Sequence changes in a nanobody designed against an antirestriction protein

The target was an antirestriction protein from Gammaproteobacteria, with the sequence: MMNNAAQIETAVTANQIPTTSRINALPRHFGRHMMAVETVVFAYMRELVEAYQGGYWEFYDLSNGGFYMAPTGTQELRVSVSGNYFDGDMSPDAAGIVACLFAYGYLANSTGAAALSRHFHWLRDYALDHPEAGKILAAID

The site was a largely helical surface bearing aliphatic, aromatic and charged side chains. The binder was a nanobody (VHH), with the starting sequence: QLQLVESGGGLVQAGGSMRLSCAASRNLDLFILGWHRQAPGKQRELVAKILGTVTKYADSVKGRFTISRDNTKNTVYLQMNSLKVEDTAVYYCAAYDIMEERWYWGQGTQVTVSS

All structures and binding changes described here were predicted computationally, and none was observed in an experiment. Residues are numbered sequentially along each chain, not by an antibody scheme. Each mutant was made from, and compared with, the current lead, meaning the best binder up to that point.

1. Lys49→Asn, in CDR2, was predicted to be helpful. The lysine had lain against target Glu47 and formed a salt bridge with it, whereas the shorter, neutral asparagine only grazed it. Hydrogen bonds from the binder's Thr55 backbone to target Ser82, and from binder Lys56 to the target's Ser80 backbone, also disappeared. These losses did not explain the improvement. The mutant became the current lead.

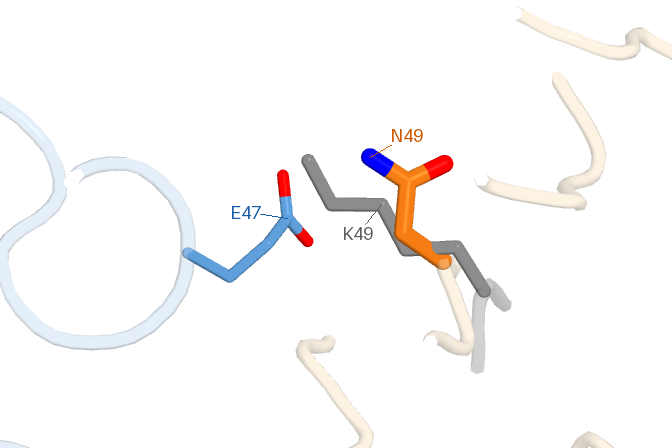
Lys49→Asn beside target Glu47, with the old side chain in gray, the new one in orange and the target in blue. Each close-up shows one of several predicted models, with close polar atoms joined by dashes; the text follows the consensus of the predictions, so the two can differ.

2. The mutant combining Thr55→Ala in CDR2 with Ile98→Leu and Glu100→Asp in CDR3 was superior by the score. Leu98 rested on target Thr39 and Ala43, as isoleucine had. Position 55 remained marginal near target Ser82, and position 100 had no lasting contact in either form. Binder Leu30 gained packing with target Tyr106, and binder Leu51 replaced Ile32 against target Glu47. Better seating of these leucines may have helped, but no single change could be credited. All three were carried forward.

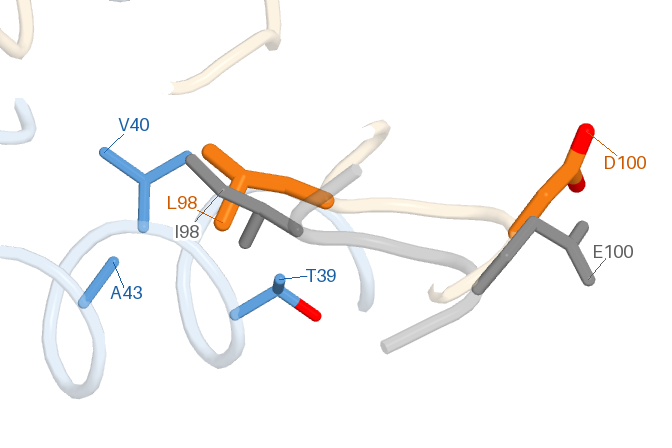
Ile98→Leu and Glu100→Asp, with target Thr39, Val40 and Ala43.

3. Leu51→Ile in CDR2 with Leu98→Gln gave a large predicted loss. Leu51 had nestled among target Ala43, Tyr44, Glu47 and Tyr106, its backbone hydrogen-bonded to Tyr44. The mutant could not be placed reliably on the target, so its contacts were unknown. Branching nearer the backbone may have spoiled the fit at 51, or a polar amide may have suited the Thr39 and Ala43 patch poorly.

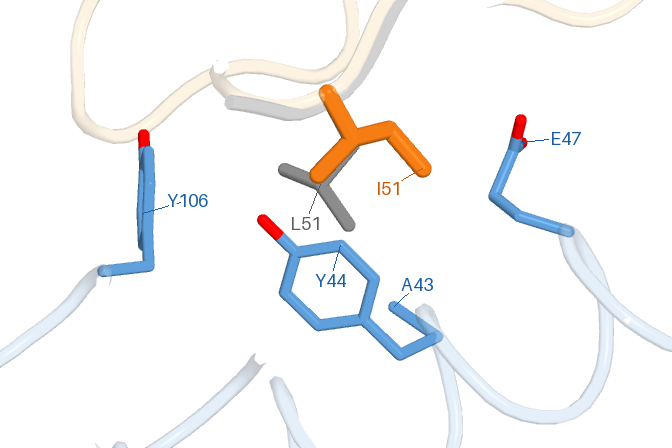
Leu51→Ile superimposed on the lead's pose, with target Ala43, Tyr44, Glu47 and Tyr106.

4. With Asn49→Asp, Leu51→Val and Leu98→Asp, predicted affinity was much lower. In the current lead, Asn49 hydrogen-bonded to target Glu47 and both leucines covered helical surface; the mutant had no dependable binding mode. Plausibly, Asp49 repelled the glutamate, valine fell short of the target's tyrosines, or Asp98 was costly to remove from water.

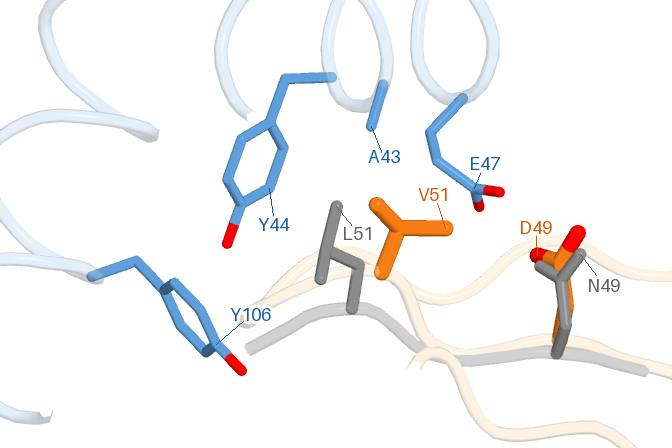
Leu51→Val and Asn49→Asp on the lead's pose, with target Ala43, Tyr44, Glu47 and Tyr106.

5. Asp29→Leu in CDR1, together with Leu51→Asp and Leu98→Asp, was predicted to be very harmful. Asp29 had leaned on target Ser110, while both leucines met target Ala43. No trustworthy complex emerged. Putting carboxylates at two hydrophobic packing positions was the likeliest cause, although the effect at 29 was not separated.

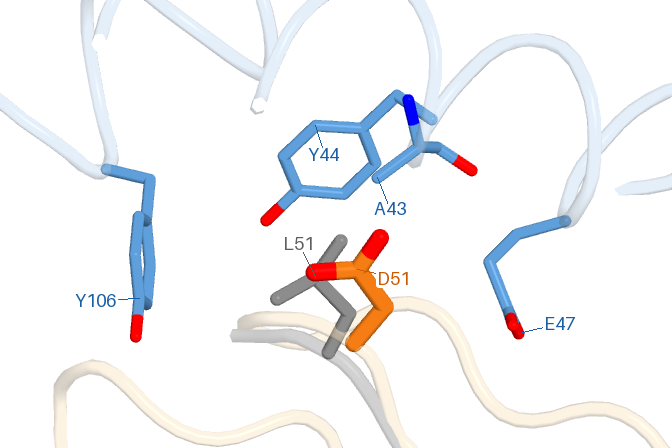
Leu51→Asp overlaid on the lead's pose, among target Ala43, Tyr44, Glu47 and Tyr106.

6. The mutant carrying Val54→Thr and Tyr57→His in CDR2 and Met99→Val in CDR3 was far inferior by the score. Val54 had sat against target Tyr44, Leu48 and Phe102, Met99 had stretched across Met35, Ala36 and Thr39, and Tyr57 had only brushed Ser82. The new arrangement was uncertain. Threonine resembles valine in shape but may have brought a hydroxyl into a nonpolar cluster, while valine lacks methionine's reach.

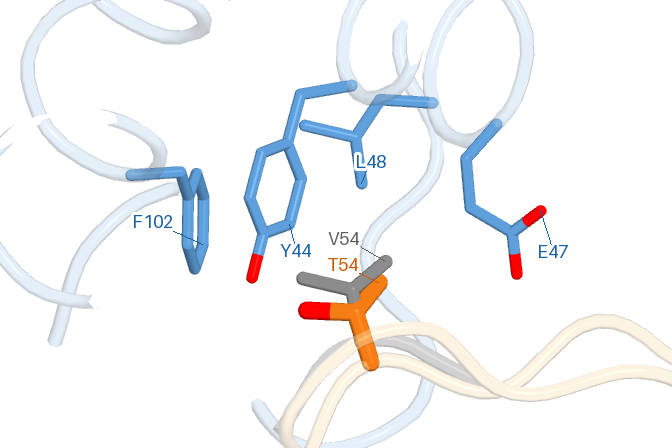
Val54→Thr, with target Tyr44, Glu47, Leu48 and Phe102.

7. Gly52→Ser in CDR2 with Leu98→Thr produced a large predicted loss. Gly52 had skimmed target Tyr44 and Tyr106, and Leu98 had covered Thr39 and Ala43. The mutant's orientation was poorly defined. There may have been little room for a side chain at 52, or the smaller, more polar threonine may have packed less well at 98.

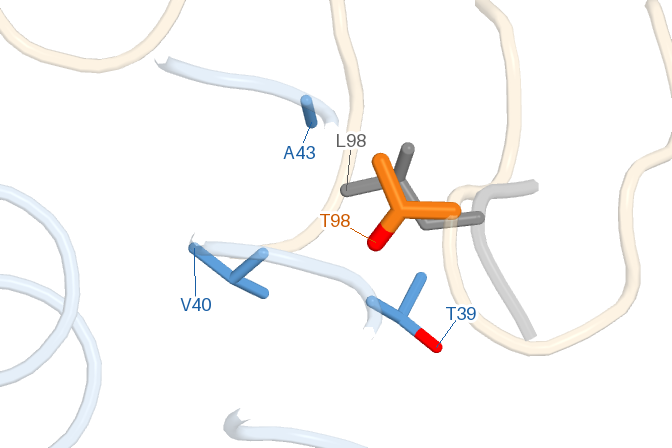
Leu98→Thr, with target Thr39, Val40 and Ala43.

8. Leu51→Tyr and Val54→Ile lowered predicted affinity sharply. Both original residues had touched target Tyr44, and no reliable contacts could be assigned to their replacements. Since both changes added bulk while keeping much nonpolar surface, crowding around that tyrosine was a reasonable inference.

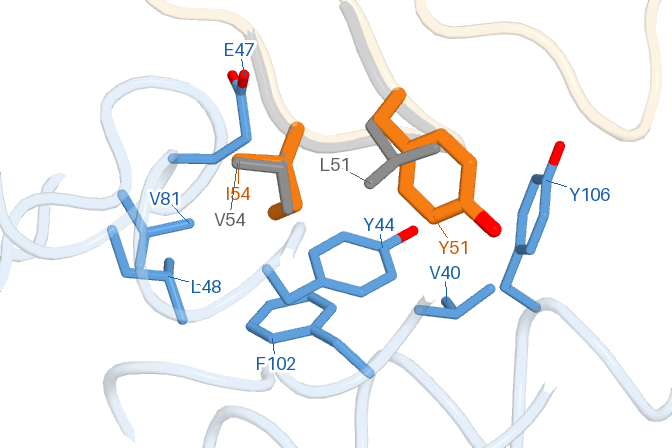
Leu51→Tyr and Val54→Ile on the lead's pose, with target residues including Tyr44, Leu48, Phe102 and Tyr106.

9. Asn49→Lys with Ala55→Pro was predicted to be strongly harmful. Lys49 exchanged the hydrogen bond to target Glu47 for the original salt bridge and packing. Pro55 made a backbone hydrogen bond to target Ser82, which alanine had scarcely reached, and rested on Gly83. However, binder Leu30 and Leu51 both lost their packing against target Tyr106, suggesting that burial of this ring was worth more than the added contacts.

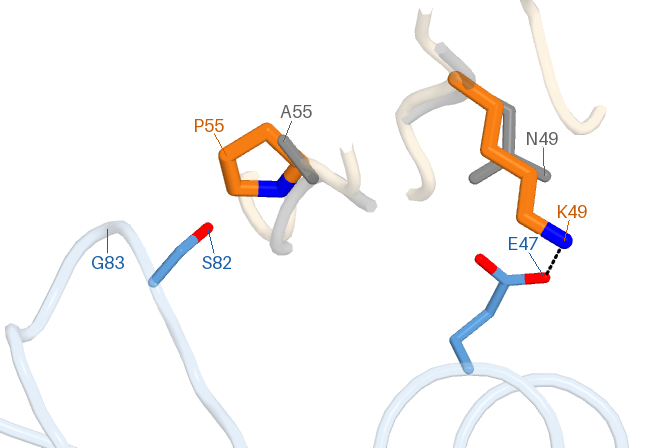
Asn49→Lys and Ala55→Pro, with target Glu47, Ser82 and Gly83.

10. Leu30→Gly in CDR1 with Ala55→Thr was markedly inferior by the score. Gly30 kept the backbone hydrogen bond to target Tyr106 but had no side chain to lay against the ring. Thr55 stayed at the fringe, near target Ser82 and Gly83. Because earlier leads had carried Thr55, lost packing or added loop flexibility at 30 seemed the likelier cause.

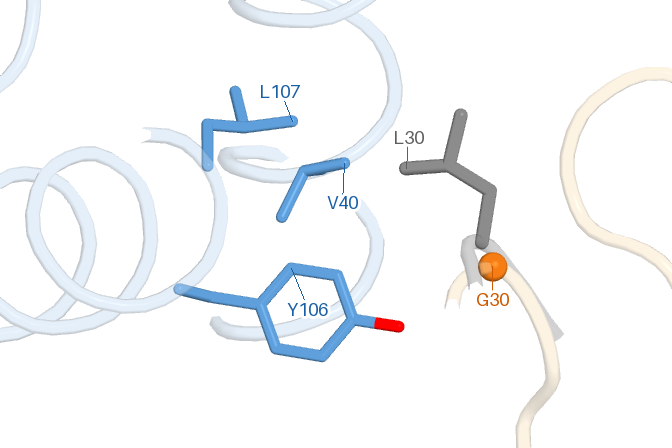
Leu30→Gly, with target Val40, Tyr106 and Leu107.

11. Asn49→Phe, Tyr57→Arg and Leu98→Phe together brought a large predicted loss. The replaced residues had, respectively, hydrogen-bonded to target Glu47, lightly touched Ser82, and lain on Thr39 and Ala43. No convincing bound structure was obtained. A phenyl ring cannot replace asparagine's hydrogen bond and may have been too bulky at 98; the arginine's role was unclear.

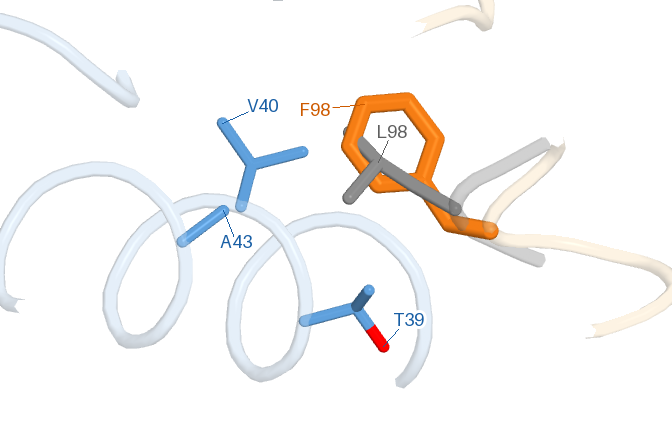
Leu98→Phe superimposed on the lead's pose, with target Thr39, Val40 and Ala43.

12. Asp97→Glu and Arg102→Glu, both in the binder's CDR3, gave a predicted gain. Neither position engaged the target consistently before or after, so the contacts offered no explanation. An indirect effect of the more negative charge, or of altered loop conformation, was possible. This mutant became the current lead.

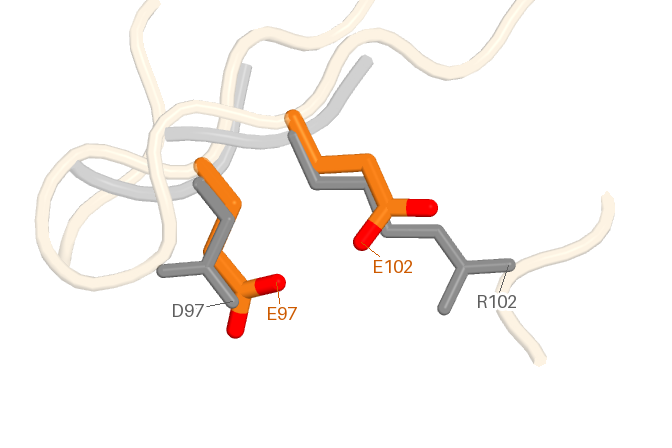
Asp97→Glu and Arg102→Glu, with no target residue near enough to be drawn.

13. With Asn49→Lys and Leu51→Tyr, predicted affinity was far lower. Asn49 had bonded to target Glu47, and Leu51 had fitted against Ala43, Tyr44, Glu47 and Tyr106; the mutant's interface remained unresolved. Each change had already appeared in another unfavorable mutant, consistent with limited room for larger residues here, though not proof of it.

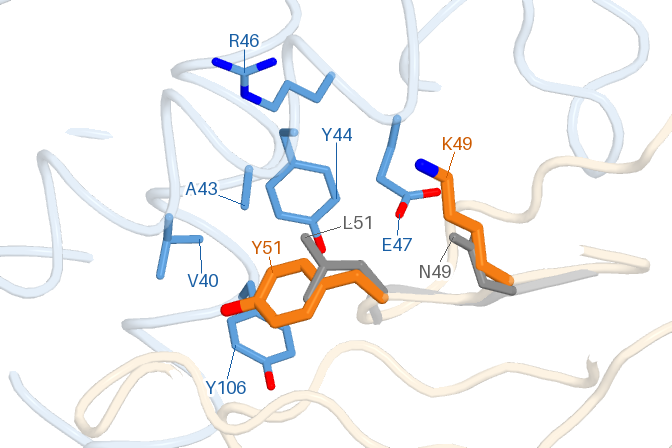
Leu51→Tyr and Asn49→Lys on the lead's pose, with target residues including Tyr44, Glu47 and Tyr106.

14. Val54→Trp with Lys56→Arg, both in CDR2, was predicted to be very harmful. In the current lead, Val54 adjoined target Tyr44 and Phe102, and Lys56 hydrogen-bonded to the backbone of target Arg46. The mutant could not be positioned with confidence. The indole may have overfilled the space by the aromatic rings, although arginine, despite keeping the charge, could also have disturbed the hydrogen bond.

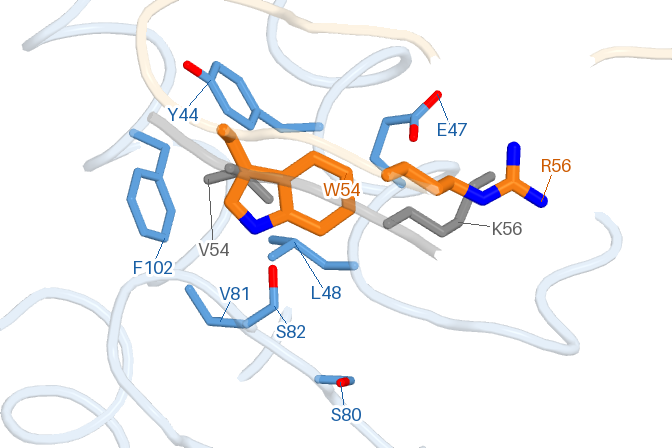
Val54→Trp and Lys56→Arg, with target residues including Tyr44, Leu48, Ser82 and Phe102.

15. The mutant with Gly52→Glu, Ala55→Gln and Met99→Tyr was greatly inferior by the score. Gly52 had lain close to target Tyr44 and Tyr106, the Ala55 backbone had by now formed a hydrogen bond to Ser82, and Met99 had spanned Met35, Ala36 and Thr39. No credible geometry was found for the mutant. All three residues grew, so steric interference was plausible, as was a penalty for placing charge beside the tyrosines.

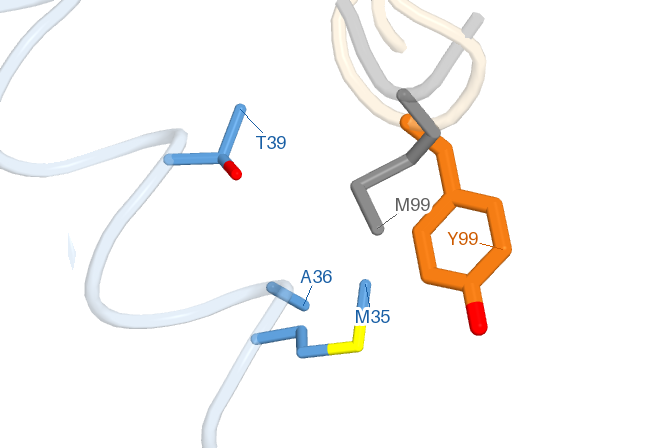
Met99→Tyr, with target Met35, Ala36 and Thr39.

The best design overall was mutant 12, whose predicted affinity was much higher than that of the starting nanobody and whose interface was modelled with confidence. It carried Lys49→Asn, Thr55→Ala, Asp97→Glu, Ile98→Leu, Glu100→Asp and Arg102→Glu, giving the sequence: QLQLVESGGGLVQAGGSMRLSCAASRNLDLFILGWHRQAPGKQRELVANILGTVAKYADSVKGRFTISRDNTKNTVYLQMNSLKVEDTAVYYCAAYELMDEEWYWGQGTQVTVSS

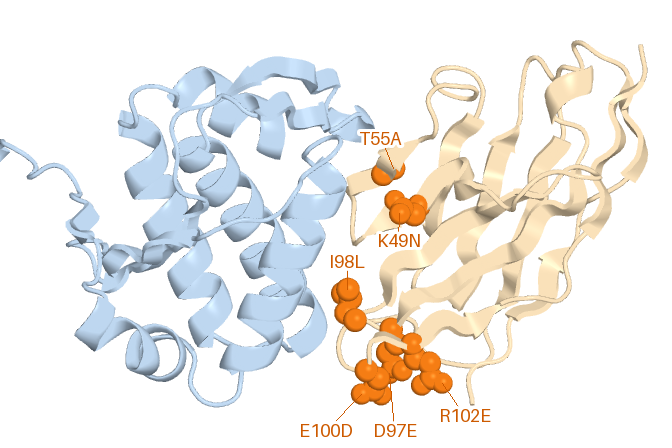
The final complex, with the target in pale blue, the binder in pale orange and side chains that differ from the start as orange spheres.

For this target, the predictions favored medium-sized aliphatic side chains laid against the helices. Binder Leu51 sat centrally among target Ala43, Tyr44, Glu47 and Tyr106, with binder Val54 against Tyr44 and Phe102. In CDR3, Leu98 covered target Ala43, and the flexible Met99 reached target Met35, Ala36 and Thr39. Leucine was also preferred at binder position 30, although only its backbone bond to target Tyr106 persisted in the final model.

Around this core, the favored binder had a neutral amide at 49 facing target Glu47, small residues at 52 and 55, and lysine at 56, with glutamates at 97 and 102 outside the interface. Only the change at 49 was tested alone, so the other preferences were inferred from combinations. Within that limit, the predictions argued against polar, charged or aromatic replacements in the aliphatic core, β-branching at 51, a side chain at 52, and gaining a salt bridge at the expense of packing around target Tyr106.